The target was the FAD assembly factor SdhE from Alphaproteobacteria, and the binder was a nanobody, a single antibody domain that reaches its target mainly through three loops, CDR1 to CDR3. Every structure and every outcome below is a model's prediction; nothing was measured in an assay. Residues are numbered sequentially along each chain, not by an antibody scheme.

Target sequence: MIEENRLRRLKFRAWHRGTKEADLMVGGFFDAHAASFTEEQADLFEALLEEEDVDIMAWAIGVAPCPARYEGAMMDAMRKLDYVPIAK

Starting design: QVQLVESGGGLVQPGGSLRLSCVDSRSTGGYFIMNWYRQAPGKERELVAALISSGSAFYADSVKGRFTISRDNAKNTVYLQMRDLKPEDTAVYYCNLLILGRGERGPWGQGTQVTVSS

In silico complex, binder last:
């Protein structure tokens, strides 16, 4: 069971990466998928937040393979890039 | 029907350089990624470089340090500058647009052949 305060902290961390692109990719993914996270996926997402943003973006874009621990349904969904909020 | 047009390919010796061009006739609002893919005979198409519309560039490990992606906004042209070319870089190179938020790719062009051979 994912506690509401944990989700709020993860949302804050996902949206405060330090660059616009990283905010949009990581934060946008969280907003689109967090309601369906299992505890395992929440743990995996939290671990992902500790990685360097340039690496996360390279994995999601698909220009580099991600570490084996992140392979799976969550990373497959991140690679779709259909959750990035559209700027004007 | 809009189509990205690749050019600049050719035959080059190992260690040589080429610059590929991709002309994008669309007026694109919002966030997008301009990608360069390559496909060698009998292999799947692989992404080698990506440029986010904000200016950030990303590269596959196999080309990092040798290839540079850039954009000339005045000409709506994306370039792939390739240096220190190797036989394993031999492939047809394609550019492709990905619209962020929709996850939709534009159609593939015919590509431009790069052959690295002594």
């Amino acid at each position: 069971m994912i506690e509401e305060n944990r989700l709020r902290r993860l949302k804050f961390r996902a949206w405060h990466r330090g660059t616009k692109e990283a905010d949009l990719m990581v934060g946008g993914f969280f907003d689109a998928h967090a309601a369906s996270f299992t505890e395992e996926q929440a743990d995996l997402f939290e671990a992902l937040l500790e990685e360097e943003d340039v690496d996360i973006m390279a994995w999601a874009i698909g220009v580099a393979p991600c570490p084996a621990r992140y392979e799976g349904a969550m990373m497959d969904a991140m690679r779709k890039l259909d959750y990035v909020p559209i700027a004007k | 029907q809009v189509q990205l047009v690749e050019s600049g390919g050719g035959l080059v010796q190992p260690g040589g350089s080429l610059r590929l061009s991709c002309v994008d006739s669309r007026s694109t609002g919002g966030y997008f990624i301009m990608n360069w893919y390559r496909q060698a005979p009998g292999k799947e198409r692989e992404l080698v470089a990506a440029l986010i519309s904000s200016g950030s560039a990303f590269y596959a490990d196999s080309v990092k340090g040798r290839f540079t992606i850039s954009r000339d906004n005045a000409k709506n042209t994306v370039y792939l500058q390739m240096r220190d070319l190797k036989p394993e870089d031999t492939a047809v190179y394609y550019c492709n647009l990905l619209i962020l938020g929709r996850g939709e790719r534009g159609p593939w062009g015919q590509g431009t052949q790069v052959t690295v051979s002594s």

The starting design sat on a largely greasy surface of the target. In CDR2, the binder's F58 lay against the target's V54, M57, A58 and I61, while I52 touched I61 and E21. Two serines, S54 and S56, hydrogen-bonded to the acidic E21. I33 in CDR1 and L47 in the framework also covered I61, with L47 reaching G62 and V63. Y31 in CDR1 rested on L24. In CDR3, L98 and L100 met L81, L100 also met V84, and the backbone of G101 paired with that of L81. This design was the first incumbent. Each later design was compared with the incumbent of its moment.

## Design 1: A50Y

A50Y, in CDR2, was predicted to impair binding, so the incumbent stayed. A50 had only grazed the target's I61. Y50 packed on V54 and hydrogen-bonded to its backbone, but the binder shifted, and L47 and F58 both lost I61. The likely reason is size: tyrosine is far bulkier than alanine, and its new contacts came at the cost of greasy ones nearby.

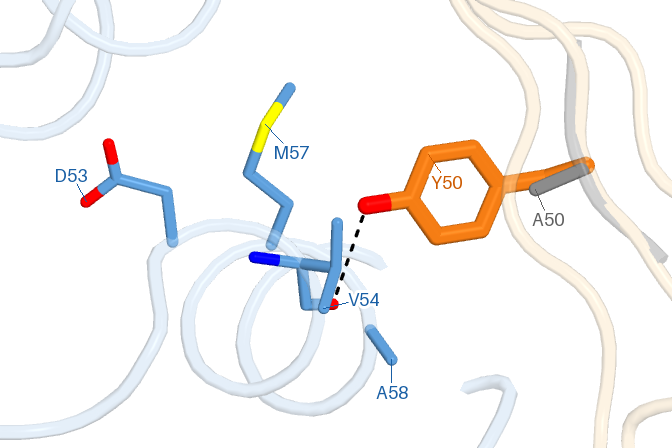
A50Y in orange over the old side chain in gray, with the target's D53, V54, M57 and A58 in blue. Each close-up shows one of several predicted models, with close polar atoms joined by dashes; only those that persist from model to model count as bonds in the text.

## Design 2: Y31F

Y31F, in CDR1, was predicted to leave binding about the same, and it was not carried forward. Y31 had packed on the target's L24; F31 covered L24, E21 and V84. The change removes only a hydroxyl, which had made no hydrogen bond to the target, so the aromatic ring probably does most of the work here.

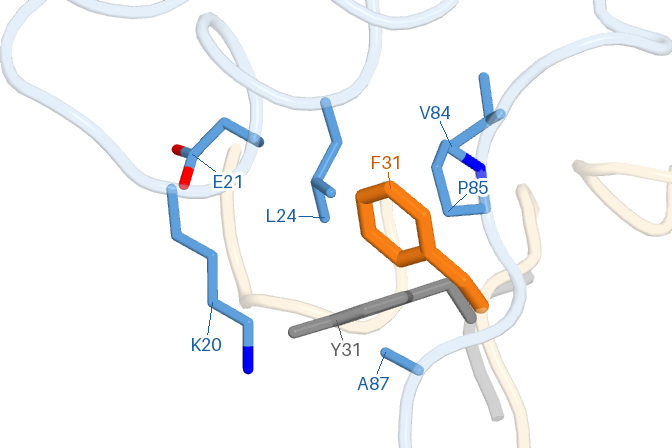
Y31F beside the target's K20, E21, L24, V84, P85 and A87.

## Design 3: F58R

F58R, in CDR2, was predicted to impair binding severely, and the incumbent stayed. F58 had covered the target's V54, M57, A58 and I61. With R58 the model could not settle on a trustworthy placement, so no new contacts can be read. A charged side chain probably suits this greasy patch poorly.

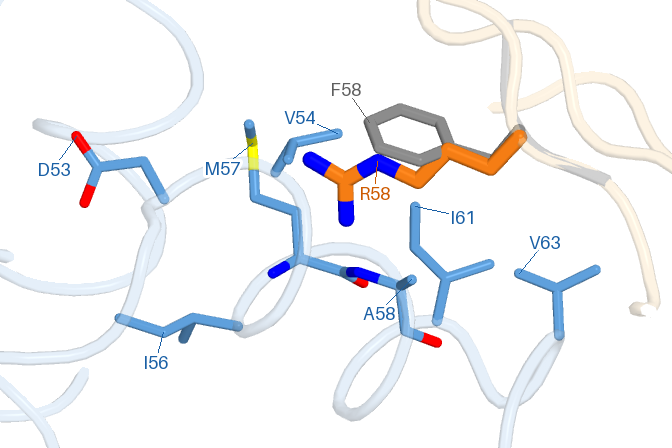
F58R laid onto the earlier pose, near the target's D53, V54, I56, M57, A58, I61 and V63.

## Design 4: I33S

I33S, in CDR1, was predicted to impair binding and was dropped. I33 had packed on the target's I61, whereas S33 made no lasting contact. The neighboring F32 moved onto M25 and I61, but Y31 lost L24 and G101 lost its backbone pairing with L81. Serine is small and polar, and it presumably could not replace the greasy contact with I61.

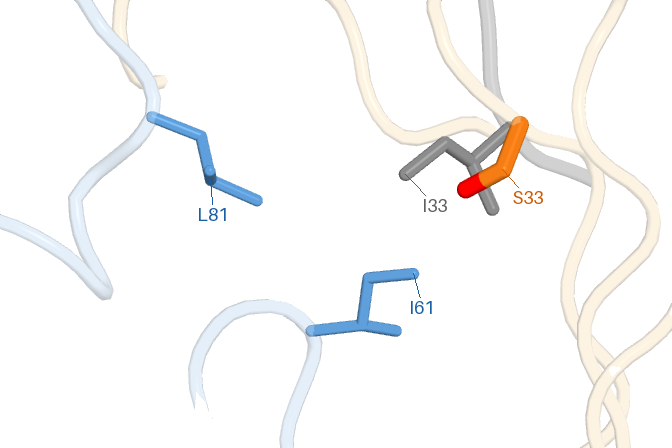
I33S near the target's I61 and L81.

## Design 5: R102S

R102S, in CDR3, was predicted to improve binding and became the new incumbent. R102 had only brushed the target's L81 and D82, and S102 brushed D82 alone. The contacts do not explain the gain; if anything, the smaller residue touched less.

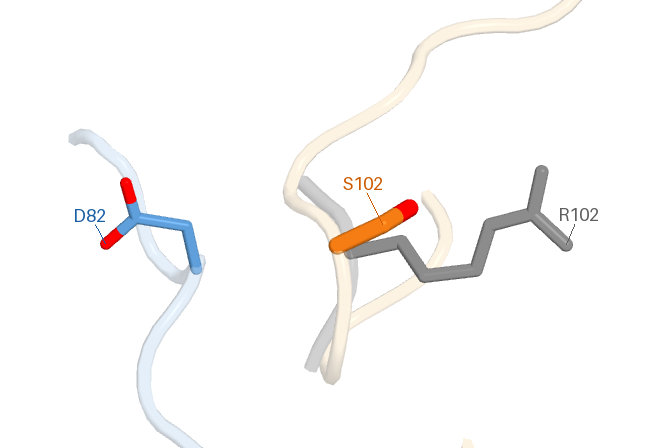
R102S near the target's D82.

## Design 6: S56R

S56R, in CDR2, was predicted to impair binding, leaving R102S as the incumbent. S56 had hydrogen-bonded to the target's E21. R56 lay against V54 instead, and although S53 and S54 formed new hydrogen bonds to E21, I52 lost I61 and Y31 lost A87. Arginine could in principle have paired with the acidic E21, but here its charge ended up beside a greasy valine, which is a plausible reason for the loss.

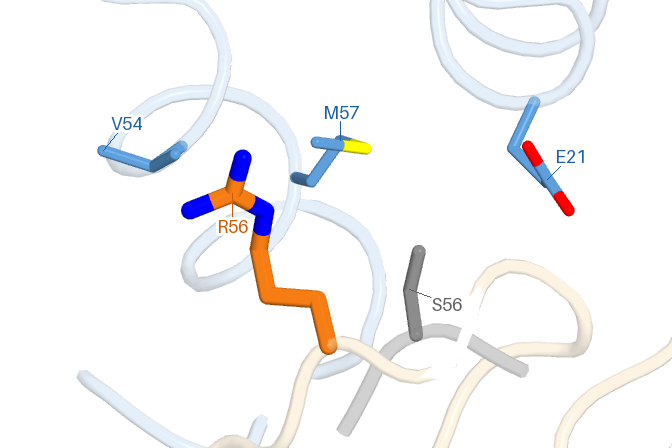
S56R near the target's E21, V54 and M57.

## Design 7: F58Y

F58Y was predicted to impair binding, though less severely than F58R, and it was not kept. Y58 stayed on the target's M57, A58 and I61 and gained a hydrogen bond to E21, but it lost V54. Elsewhere, S54 no longer packed on E21 and Y31 lost A87. The added hydroxyl probably fits a greasy patch less well than phenylalanine's plain ring.

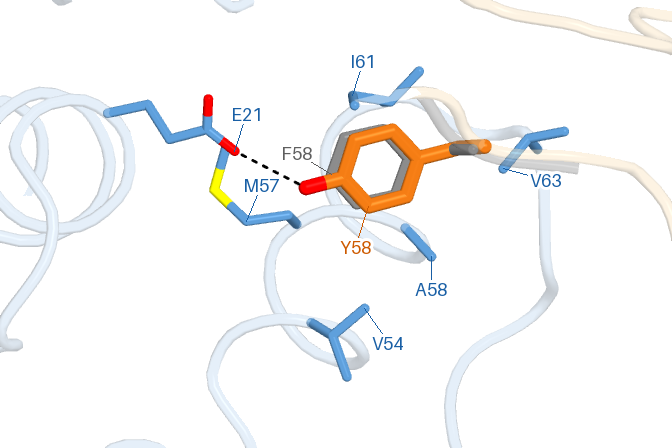
F58Y near the target's E21, V54, M57, A58, I61 and V63.

## Design 8: A50S, I52Q, L100V

This design combined A50S and I52Q in CDR2 with L100V in CDR3. It was predicted to impair binding severely, and the incumbent stayed. I52 had packed on the target's I61 and L100 on L81 and V84, while A50 barely reached I61. None of the three replacements could be placed with confidence. Swapping greasy I52 for polar glutamine is one possible cause, but the changes came together and cannot be separated.

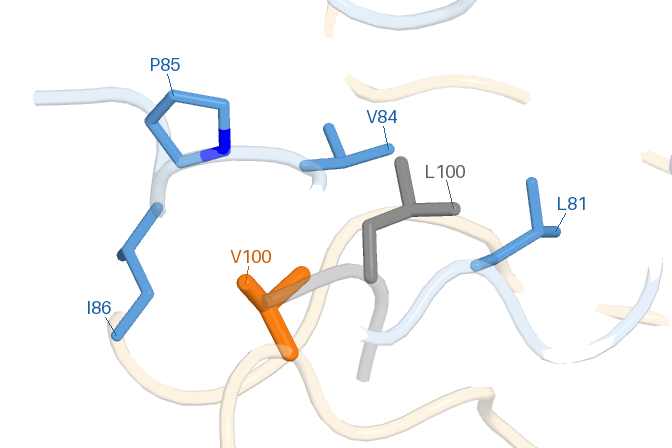
L100V near the target's L81, V84, P85 and I86.

## Design 9: G30D, G101S, S102T

G30D in CDR1 was tried with G101S and S102T in CDR3. Together they were predicted to impair binding severely, and none was carried forward. D30 gained a contact with the target's I86, a poor match for an acid. S101 and T102 lost the light touches that G101 and S102 had made around L81 to V84, and L100 came off L81. Which change did the harm is unknown.

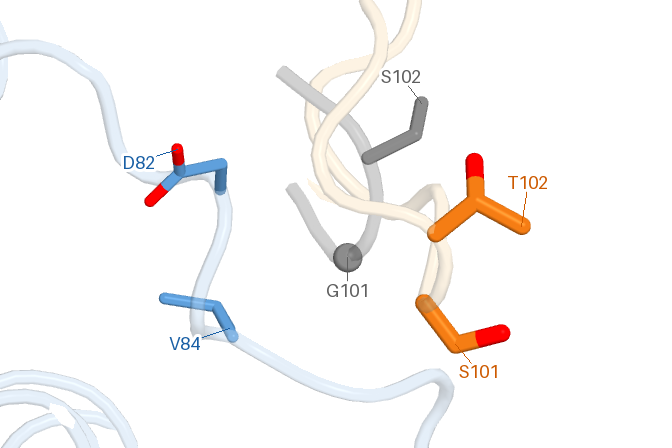
G101S and S102T near the target's D82 and V84.

## Design 10: S54R

S54R, in CDR2, was predicted to impair binding severely, so it was set aside. S54 had packed on the target's E21 and hydrogen-bonded to it; R54 made no lasting contact at all. The binder shifted, and both L47 and I52 lost I61. Arginine's opposite charge to E21 did not help, perhaps because so long a side chain did not fit where the small serine had.

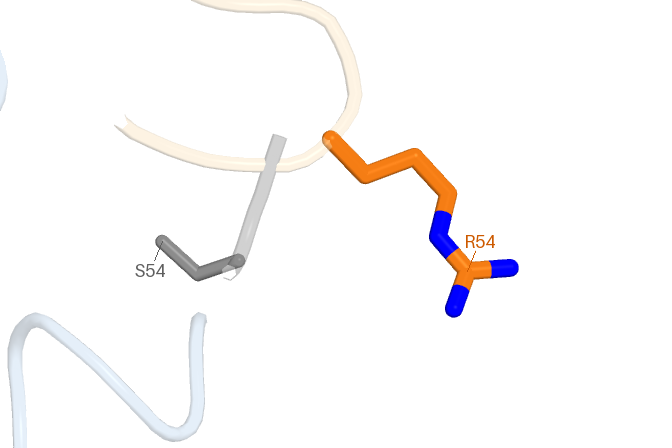
S54R with the old binder laid onto the new pose; no target residue is close enough to be drawn.

## Design 11: F58T

F58T was predicted to impair binding severely, and F58 remained in the incumbent. T58 had no dependable placement against the target's V54, M57, A58 and I61, the residues F58 had covered. Threonine is smaller, partly polar and has no ring, so it probably offers too little greasy surface.

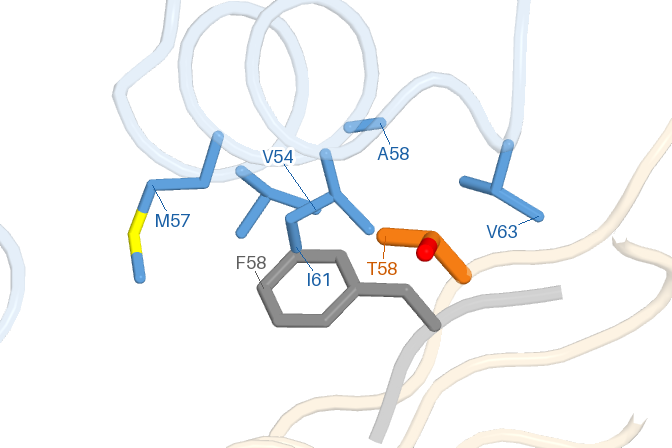
F58T near the target's V54, M57, A58, I61 and V63.

## Design 12: I52Y

I52Y, in CDR2, was predicted to impair binding severely and was rejected. I52 had packed on the target's I61. Y52 packed on V54 and M57 and hydrogen-bonded to the backbone of V54 and A58, but the binder shifted and L47 lost both I61 and G62. As with A50Y, tyrosine's bulk may have forced the move, and new hydrogen bonds did not make up for it.

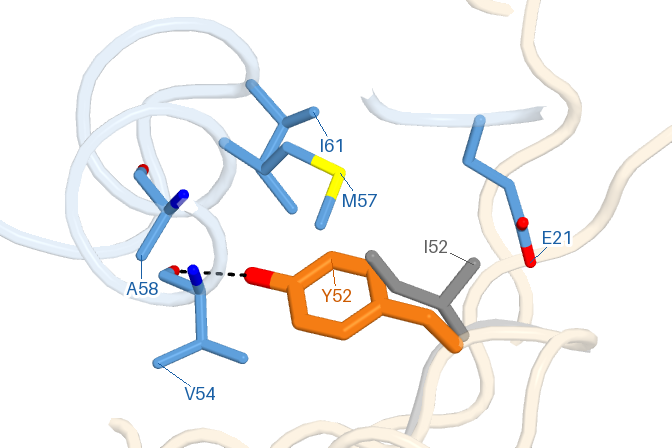
I52Y with the old binder laid onto the new pose, near the target's E21, V54, M57, A58 and I61.

## Design 13: F58W

F58W was predicted to impair binding severely, and the incumbent was unchanged. Tryptophan is aromatic and greasy like phenylalanine, yet W58 had no reliable position among the target residues that F58 had covered. Its larger ring system is the likely problem.

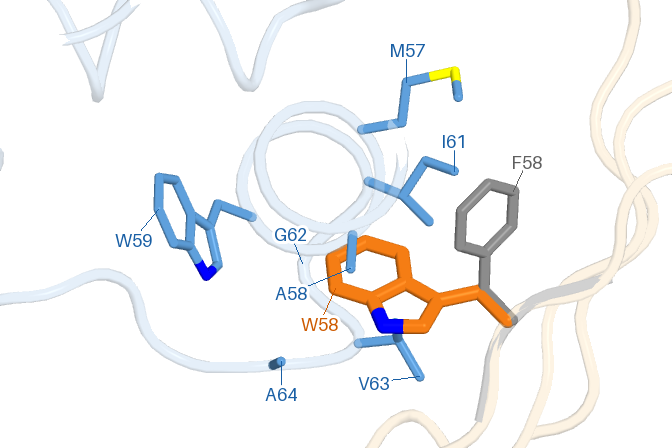
F58W laid onto the earlier pose, near the target's M57, A58, W59, I61, G62, V63 and A64.

## Design 14: F58P

F58P was predicted to impair binding severely, and it too was dropped. P58 touched the target's A58 and V63 but lost V54, M57 and I61. The binder shifted: I52 gained E21 and M57, while Y31 lost L24 and A87. Proline is greasy but small and lacks an aromatic ring, so it probably covers too little of this patch.

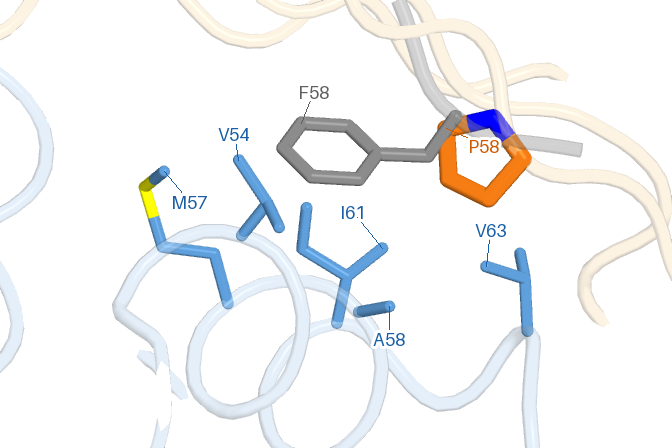
F58P near the target's V54, M57, A58, I61 and V63.

## Design 15: I33L, S56T, G101D

This design joined I33L in CDR1, S56T in CDR2 and G101D in CDR3. It was predicted to impair binding, and the incumbent stayed. L33 kept the contact with the target's I61, but T56 lost the hydrogen bond to E21, and D101 merely grazed I86. The binder also shifted, costing S54 its hydrogen bond to E21. An acid beside greasy I86 is a poor match, though no single change can be blamed.

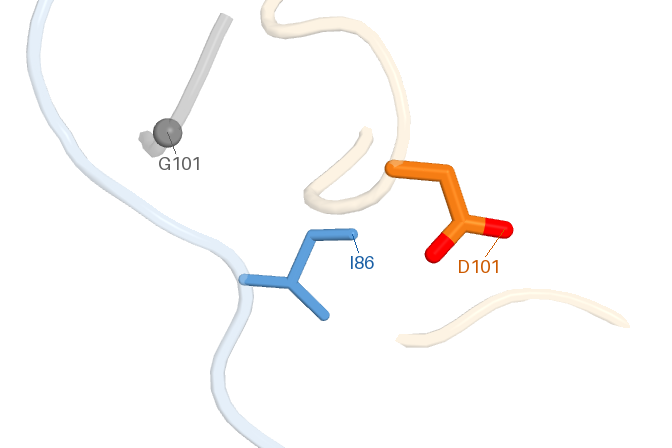
G101D with the old binder laid onto the new pose, near the target's I86.

## Design 16: S53F

S53F, in CDR2, was predicted to improve binding and joined R102S in the new incumbent. S53 had made no lasting contact, while F53 packed on the target's L24 and E21. Y31 also gained P85, and L100 gained a backbone pairing with V84, although I52 moved from I61 to E21. A greasy ring probably makes good use of L24 where serine had left it uncovered.

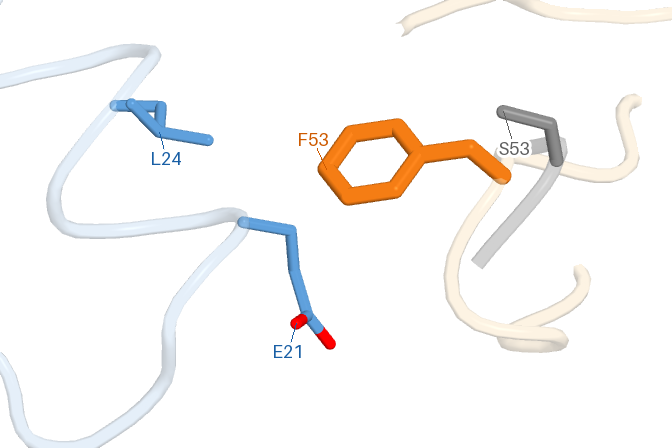
S53F near the target's E21 and L24.

## Design 17: A50P, L98K, G101V

A50P in CDR2 was combined with L98K and G101V in CDR3. The set was predicted to improve binding, and all three changes were carried forward. P50 packed on the target's I61 and V63, where A50 had barely touched I61. K98 kept L81 and hydrogen-bonded to the backbone of K80. V101 packed on I86, and I52 returned to I61. More greasy contact may underlie the gain, but the three shares cannot be told apart.

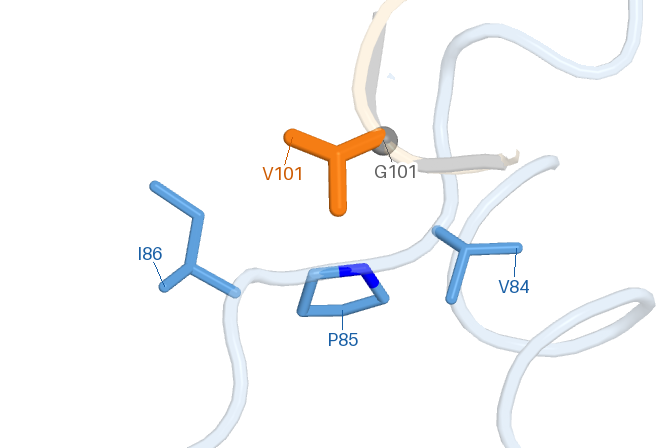
G101V near the target's V84, P85 and I86.

## Design 18: L100I

L100I, in CDR3, was predicted to impair binding severely, and it was not adopted. I100 still packed on the target's L81 and V84, but its backbone paired with D82 instead of Y83 and V84, and both L47 and I52 lost I61. Leucine and isoleucine are equally greasy and differ only in branching, so shape probably matters here.

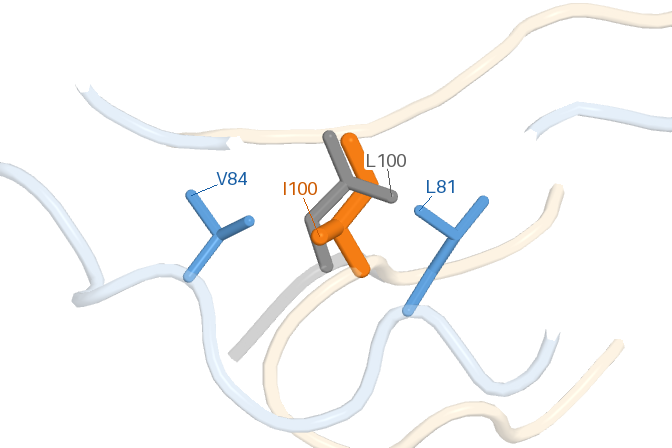
L100I near the target's L81 and V84.

## The final design

The last incumbent was the one from design 17, carrying S53F, A50P, L98K, G101V and R102S. It was predicted to bind far better than the starting design, with a confidently modeled interface.

Final design: QVQLVESGGGLVQPGGSLRLSCVDSRSTGGYFIMNWYRQAPGKERELVAPLIFSGSAFYADSVKGRFTISRDNAKNTVYLQMRDLKPEDTAVYYCNLKILVSGERGPWGQGTQVTVSS

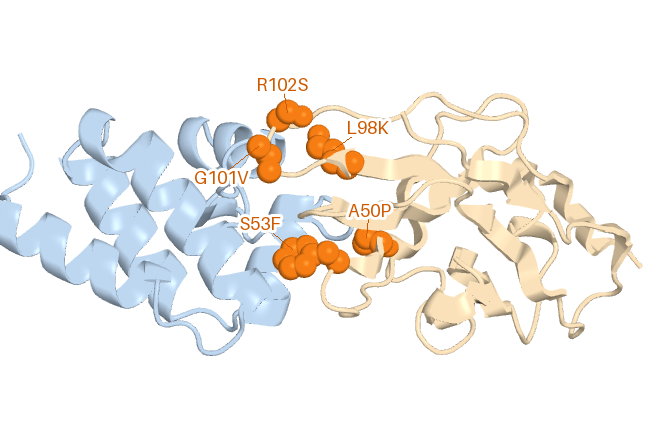
The whole final complex, with the target in pale blue, the binder in pale orange and the side chains that differ from the start as orange spheres.

## What this target wants from a binder

The predictions favored a greasy core around the target's V54, M57, A58 and I61, with F58 at its center. Arginine, tyrosine, threonine, tryptophan and proline all did worse there, so the position seems to want a plain aromatic ring of phenylalanine's size. Around I61, isoleucine served best at 33 and 52: serine at 33 and tyrosine at 52 were both predicted to hurt. Leucine at 33 kept the contact, but was tried only in a losing combination.

Near E21, the small serines at 54 and 56 were favored, and arginine did not replace either, despite its opposite charge. Position 53 gained from phenylalanine over L24, and position 31 accepted either tyrosine or phenylalanine.

In CDR3, leucine at 100 was favored over isoleucine. Serine at 102 beat arginine, for reasons the contacts do not show. Proline at 50, lysine at 98 and valine at 101 were favored only as a set, so their separate worth is untested; tyrosine at 50 was predicted to hurt.

The main things to avoid were charge or added polarity on the greasy patch, and bulk that shifts the binder off I61. A new hydrogen bond did not reliably repay lost greasy contact.